# Side-chain swaps in a minibinder against a PepSY-like protein

The target was a putative beta-lactamase-inhibitor-like PepSY-like domain-containing protein from Flavobacteriales.

Target sequence: MKKIILGTGLFSLFAFTTVSCNNDDDTNTTQTVELNTLPTEGKNFVTTYFSGTEIARIEKHSPAKVDGTMYEVDFVNRDEVDFDQNGTWLKVEAEGNRPIPTGFILPSIVSYVKMNYPSLEIHQIERKYDGFELELTNDLDLIFNSTGEFIRIQP

Starting binder sequence: SNLSEEEKKELIKILKEIQKDLFALIFDLEQLVVTSDGEMAEIYKEMQRNTIKILQETYKILIELERQL

The two are predicted to dock like this:
Amino acid sequence: MKKIILGTGLFSLFAFTTVSCNNDDDTNTTQTVELNTLPTEGKNFVTTYFSGTEIARIEKHSPAKVDGTMYEVDFVNRDEVDFDQNGTWLKVEAEGNRPIPTGFILPSIVSYVKMNYPSLEIHQIERKYDGFELELTNDLDLIFNSTGEFIRIQP
Amino acid sequence: SNLSEEEKKELIKILKEIQKDLFALIFDLEQLVVTSDGEMAEIYKEMQRNTIKILQETYKILIELERQL
Repeated sequence: MKKIILGTGLFSLFAFTTVSCNNDDDTNTTQTVELNTLPTEGKNFVTTYFSGTEIARIEKHSPAKVDGTMYEVDFVNRDEVDFDQNGTWLKVEAEGNRPIPTGFILPSIVSYVKMNYPSLEIHQIERKYDGFELELTNDLDLIFNSTGEFIRIQP
Repeated sequence: SNLSEEEKKELIKILKEIQKDLFALIFDLEQLVVTSDGEMAEIYKEMQRNTIKILQETYKILIELERQL
């Protein structure tokens, strides 16, 4: 296993929660964690929308990245979900050109894509401070506001 | 070789007009895809992908010109 933190030996199964002791490390660490480490909302999201695949790996960033990402979940089918510290999804992305599940997406966003781009599907969604950014299966990017109204194509 | 500030502003205006046309073309190509089948639908899909690439390159140029002002 490649390790961000050096020198320490064997740890528990499934979870490797090695922490630098009183070592004066910089505080930025990334570690592989178990599903139980995710906040309840994040666990519920994974089991609800990604039950058709298995988790390959979960990484925890301490502190969270600048975009708020604290947990990155990689699935065996190579889909990815990023969560903030509270377990709120920030980014959902499918491998290749596959679509993502849409059950958690505001219905107006899903309807807009179906009505205006019926040959395309949602490949990626990212939560922004003031709305959502989508990538469709042909790499077209769309911007929606926080209530799910279409704003513009993002070039 | 070097563009004046006035030349840069005029080019930005032209590129924004082109951008509007590219948006409209992407939407029109979607309509052609869904009303066509077989080889024609695949041709329109490829045209749409290429139009999106041109849109992306146009945007990179716009950002760089605006940064220089």

All structures and binding outcomes described here were computed, and none was measured.

## Step 1: Q19Y

Q19, on the binder's first helix, only grazed the target's P155. Swapping it for tyrosine was predicted to impair binding relative to the starting design, which served as the baseline. The variant could not be placed reliably on the target, so its contacts were unknown. An aromatic ring may have been too bulky for this spot.

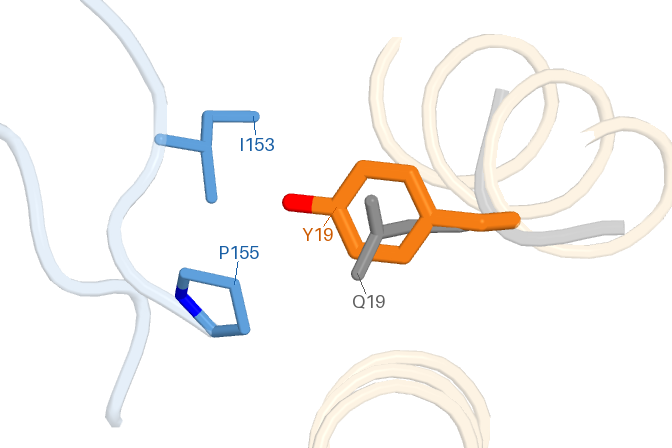
Q19Y beside target residues I153 and P155, with the old side chain in gray, the new one in orange and the target's residues in blue. Each close-up shows one of several predicted models, with close polar atoms joined by dashes; the description keeps to bonds found in a majority of the models.

## Step 2: E30K

This swap reversed a charge on helix 1. The binder's E30 lay against Y117, P118 and S119 in a target loop and hydrogen-bonded to the backbone and side chain of S119. The E30K variant's predicted affinity sank below the baseline's, and no dependable binding geometry emerged. A carboxylate accepts hydrogen bonds whereas lysine's ammonium group donates them, so lysine probably could not reproduce the hold on S119.

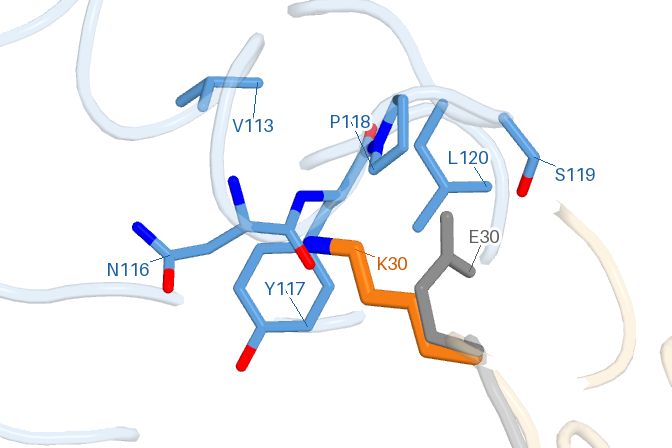
E30K laid onto the earlier design's pose, near target residues V113 and N116 to L120.

## Step 3: V34S

The binder's V34, which rested on the target's P118, became serine. Modelled binding by the V34S variant trailed that of the baseline. Its position on the target was uncertain, but a small polar side chain would plausibly cover the nonpolar proline ring less well than valine did.

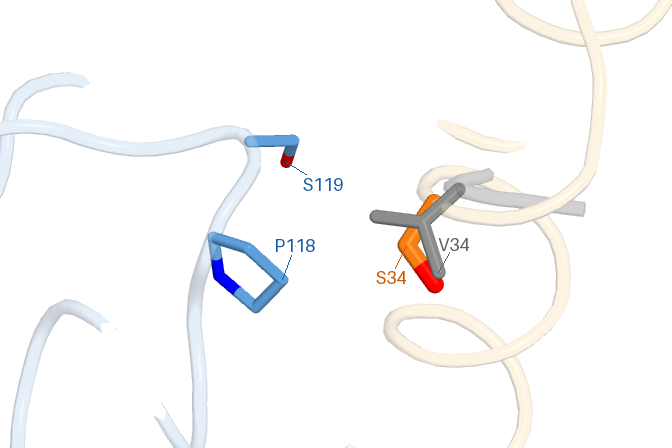
V34S superimposed on the earlier design's pose, with target residues P118 and S119.

## Step 4: Y59H

On helix 2, the binder's Y59 leaned against the target's last residue, P155, and was replaced by histidine. As a variant of the baseline, Y59H was predicted to be a stronger binder. H59 still lay on P155, so the contacts alone did not explain the gain, though a smaller ring may have fitted the end of the target chain more comfortably. Y59H was carried forward as the new baseline.

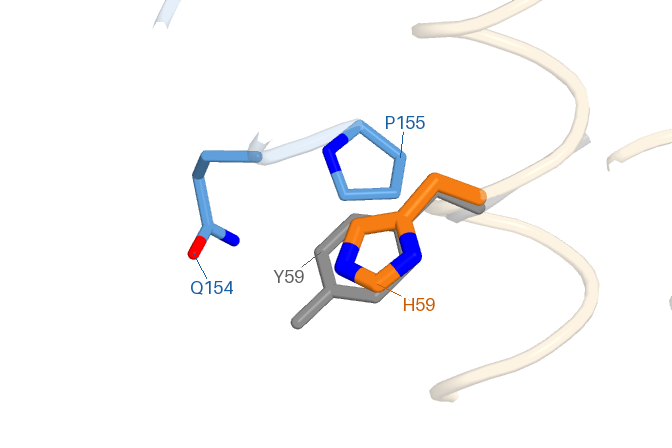
Y59H next to target residues Q154 and P155.

## Step 5: F23W

F23, on the binder's first helix, covered the target's I153 and P155, and tryptophan enlarged its ring system. The swap was notable for severely impairing predicted binding. No trustworthy arrangement of the complex was found. Both side chains are aromatic and largely nonpolar, which suggested that the size or shape of the indole was the difficulty.

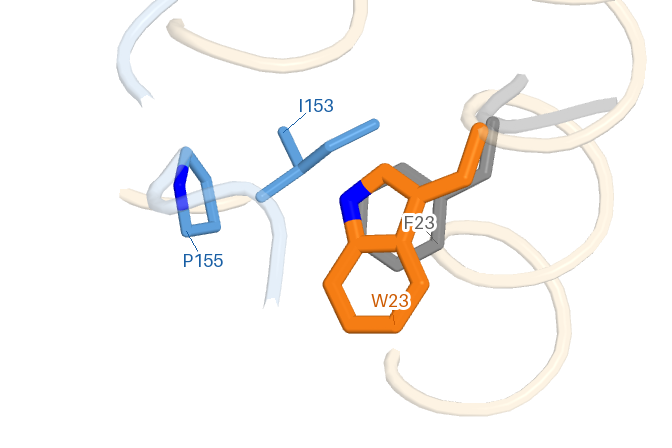
F23W with target residues I153 and P155.

## Step 6: I52W

Tryptophan also replaced the binder's I52, which sat on helix 2 against the target's N138 and L140. The I52W variant's computed affinity fell far below the baseline's, and the binder had no well-defined placement. If isoleucine already filled the available space, a rigid indole could have held the helix away from the target.

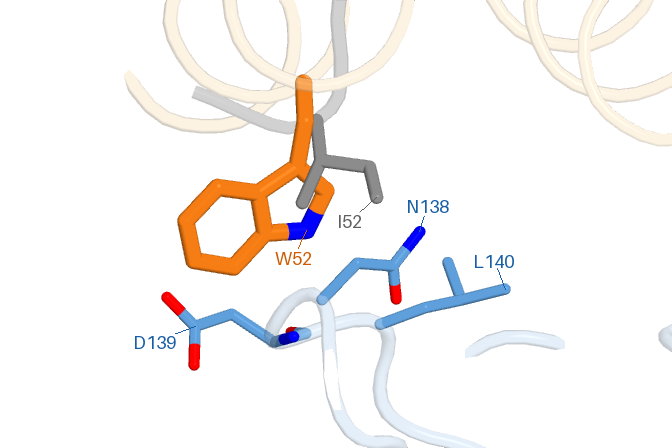
I52W overlaid on the earlier design's pose, facing target residues N138, D139 and L140.

## Step 7: F23N

Here the binder's F23, with its ring against the target's I153 and P155, gave way to a short polar amide. Predicted binding by the F23N variant lagged behind that of the baseline. N23 kept the contact with I153 but no longer reached P155. Asparagine was probably too short and too polar to cover this hydrophobic patch.

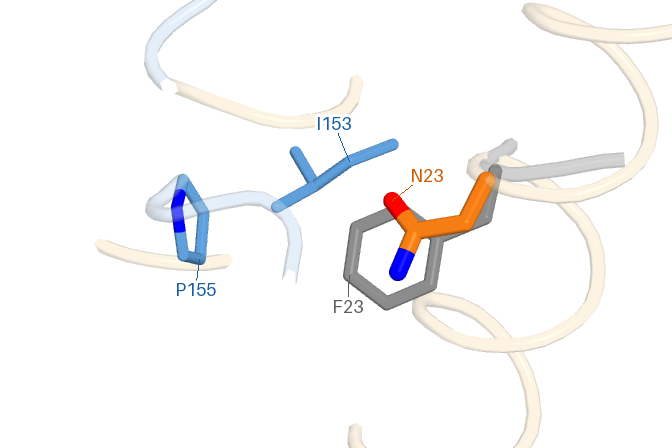
F23N alongside target residues I153 and P155.

## Step 8: I26M/H59M

Two binder residues became methionine: I26, which touched the target's L140, and H59, which touched its P155. Compared with the baseline, I26M/H59M was a much weaker binder in the predictions, and its bound geometry was unresolved. Trading a branched side chain and a ring for flexible chains may have loosened the fit, but neither swap was tested alone, so the loss could not be assigned to either.

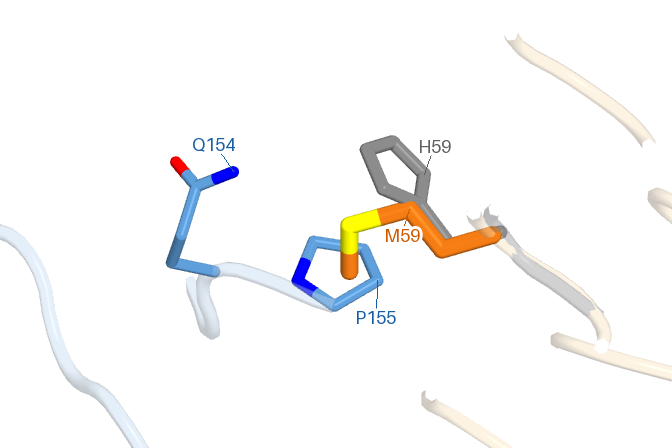
H59M from the double variant, laid onto the earlier design's pose near target residues Q154 and P155.

## Step 9: F23M

Methionine took the place of the binder's F23, the phenylalanine lying across the target's I153 and P155. This swap merited attention because it improved predicted binding. M23 touched both of those residues. A likely reading was that methionine offered the nonpolar reach that asparagine lacked, while adapting to the surface more readily than an aromatic ring. F23M joined Y59H in the baseline.

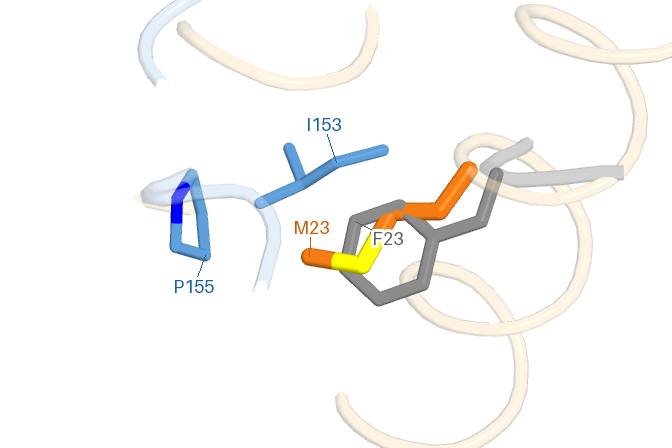
F23M facing target residues I153 and P155.

## Step 10: Q31W

The binder's Q31, on helix 1, made only glancing contact with the target's N116 and was changed to tryptophan. The Q31W variant's expected affinity dropped below the baseline's. Despite its size, W31 found no lasting partner on the target. The swap probably left a large hydrophobic group in solvent, where glutamine was better suited.

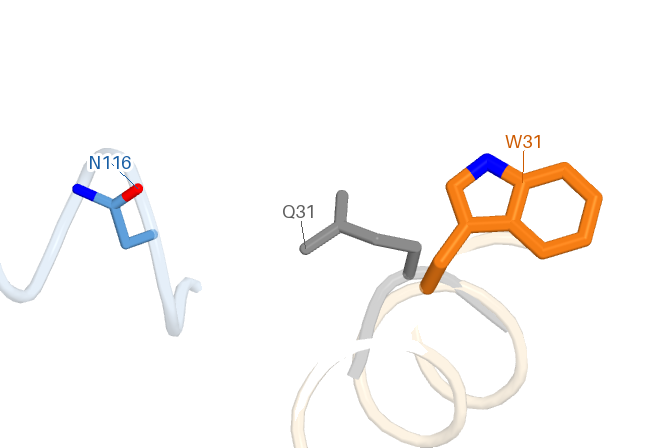
Q31W shown with target residue N116.

## Step 11: E30I

Isoleucine replaced the binder's E30, which lay along the target's Y117 to S119 and hydrogen-bonded to S119. Computed binding by the E30I variant fell well short of the baseline's, a large loss, and no reliable complex was obtained. A hydrocarbon side chain cannot form hydrogen bonds, so the polar groups of S119 were presumably left without a binder partner.

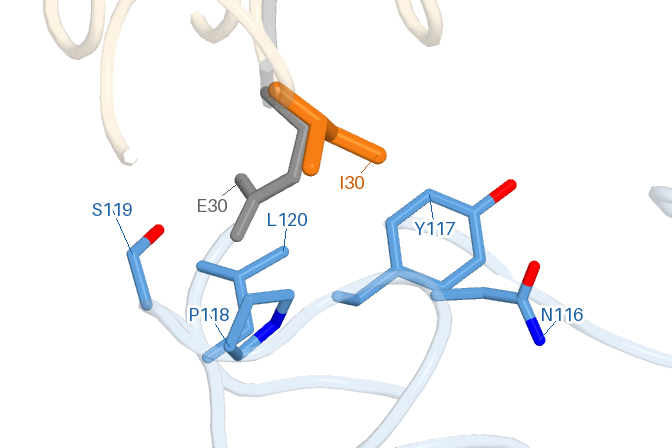
E30I superimposed on the earlier design's pose, with target residues N116 to L120.

## Step 12: E30Y

The same binder glutamate, with its hydrogen bonds to the target's S119, was next exchanged for tyrosine. As a variant of the baseline, E30Y was predicted to be a far weaker binder. Its placement was also uncertain. Tyrosine can hydrogen-bond, but a lone hydroxyl on a long, rigid ring probably could not mimic a carboxylate. Together, the lysine, isoleucine and tyrosine results suggested that this loop favored glutamate's particular reach and acceptor chemistry.

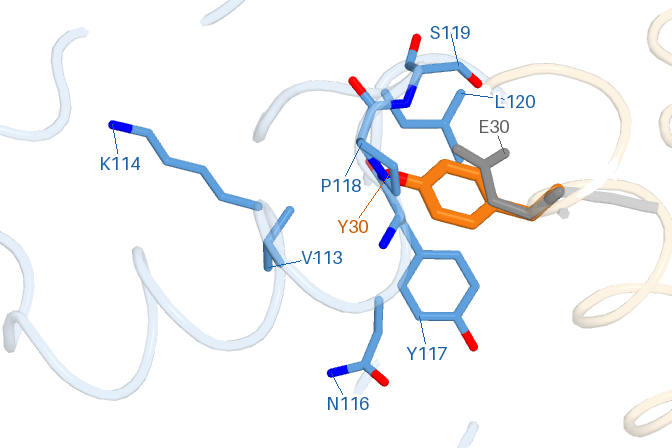
E30Y overlaid on the earlier design's pose, near target residues V113, K114 and N116 to L120.

## Step 13: M23V/Q48E

This step altered both binder helices. M23 had spanned the target's I153 and P155, while Q48 had hydrogen-bonded to its N138. The pair was instructive because it greatly impaired modelled binding, leaving no credible bound arrangement to inspect. Valine may have been too short for the patch, and glutamate added a charge while removing glutamine's hydrogen-bond donor. Either swap, or both, could have been responsible.

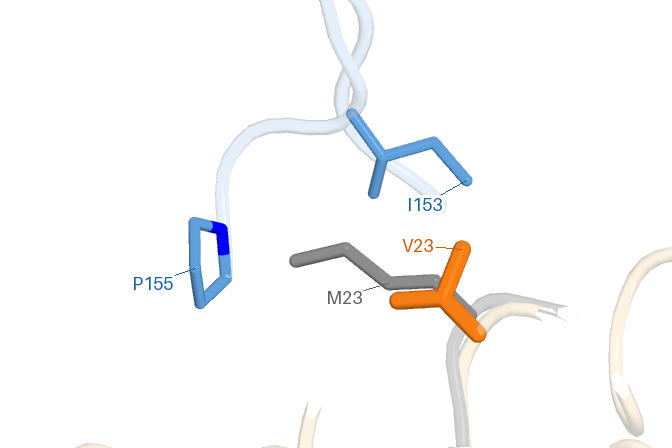
M23V from the double variant, laid onto the earlier design's pose beside target residues I153 and P155.

## Step 14: F27Q

In the baseline, F27 on the binder's first helix rested against the target's N116 and Y117. With glutamine there, predicted affinity stayed about level with the baseline's. Q27 lost the N116 contact but still lay against Y117 and formed a hydrogen bond to it. That polar interaction may have offset the lost aromatic surface. The swap was not carried forward.

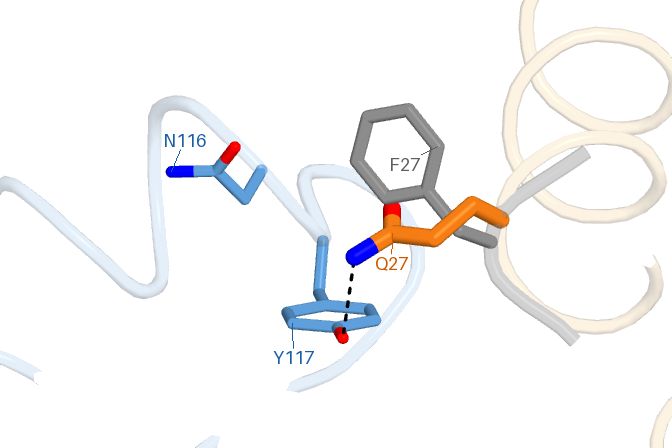
F27Q next to target residues N116 and Y117.

## Step 15: I52V/Q56K

These swaps lay one turn apart on the binder's second helix. I52 had contacted the target's N138 and L140, and Q56 had only brushed its D139. Predicted binding by the I52V/Q56K variant surpassed that of the baseline.

V52 now sat against D139 and L140. K56 lay along D139, hydrogen-bonded to its backbone and formed a salt bridge with the target's D141. Elsewhere, the binder's V33 gained contact with the target's S119, while the binder's F27 lost contact with the target's Y117. Lysine's positive charge plausibly suited this acidic strand, and the smaller valine may have let the helix settle differently, but neither contribution was isolated. Both swaps entered the baseline.

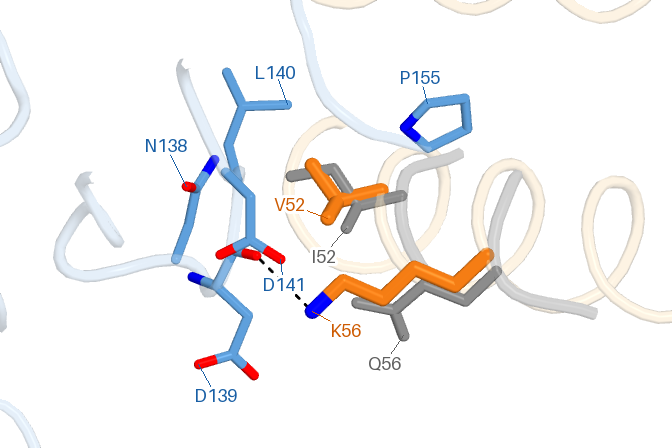
I52V/Q56K with target residues N138 to D141 and P155.

## Step 16: R49I

R49, on the binder's second helix, had no consistent contact with the target and was replaced by isoleucine. R49I was predicted to be about as effective a binder as the baseline. I49 only skimmed the target's N138, so the position was probably too peripheral for this swap to matter. The baseline kept arginine.

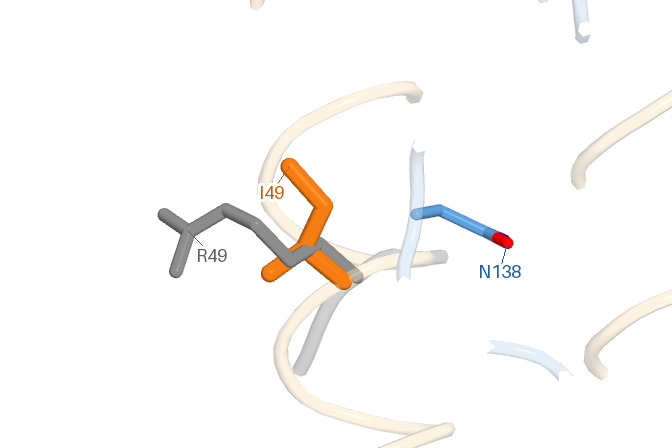
R49I shown with target residue N138.

## Step 17: V33I

The binder's V33, on helix 1, touched the target's S119, and isoleucine lengthened it by one carbon. The swap left computed binding essentially unmoved. I33 met the same serine and gained no other partner, suggesting that the extra carbon added little useful contact. The baseline kept valine.

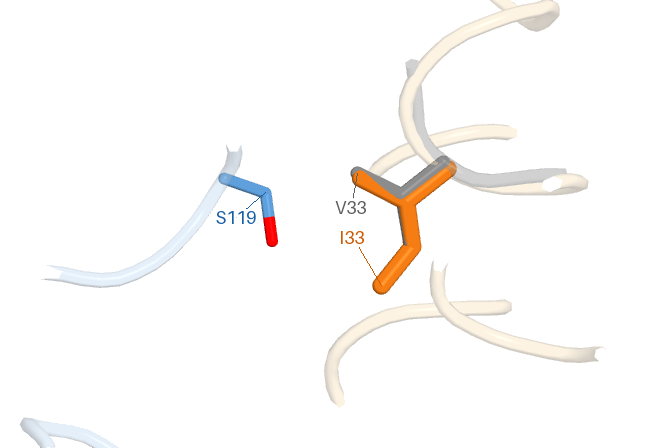
V33I beside target residue S119.

## The final design

The best design in the series was the baseline from step 15, F23M/I52V/Q56K/H59 being its changed positions, or F23M/I52V/Q56K/Y59H relative to the start. It was predicted to bind far better than the starting design, and its interface was modelled with confidence.

Final binder sequence: SNLSEEEKKELIKILKEIQKDLMALIFDLEQLVVTSDGEMAEIYKEMQRNTVKILKETHKILIELERQL

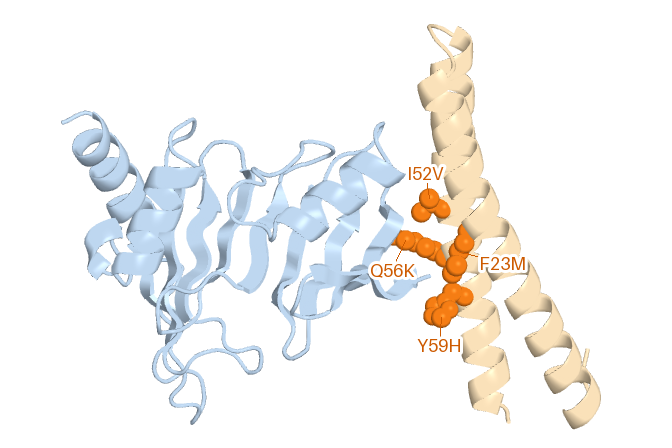
The whole final complex, with the target in pale blue, the binder in pale orange and the side chains that differ from the start as orange spheres.

## What this target wants from a binder

At the target's Y117 to S119 loop, the predictions favored a glutamate at binder position 30 to hydrogen-bond with S119. Small nonpolar binder residues supported it: valine at 34 on P118, and valine or isoleucine at 33 on S119.

At the target's I153 and P155, they favored moderately sized side chains. Methionine did best of those tried at binder position 23, and histidine outperformed tyrosine at 59, with the binder's Q19 and L55 also resting on P155.

Along the target's N138 to D141, the preferred design placed the binder's branched I26 and V52 on L140, the Q48 amide at N138, and the positively charged K56 at D139 and D141. The evidence supported V52 and K56 only as a pair.

The predictions argued against tryptophan at binder positions 23, 31 and 52, tyrosine at 19, small polar residues at 23 and 34, every replacement tried for E30, and the pairs I26M/H59M and M23V/Q48E. Binder positions 27 and 49 each tolerated the one swap tried there. Overall, they favored compact nonpolar contacts and well-matched polar partners over added bulk.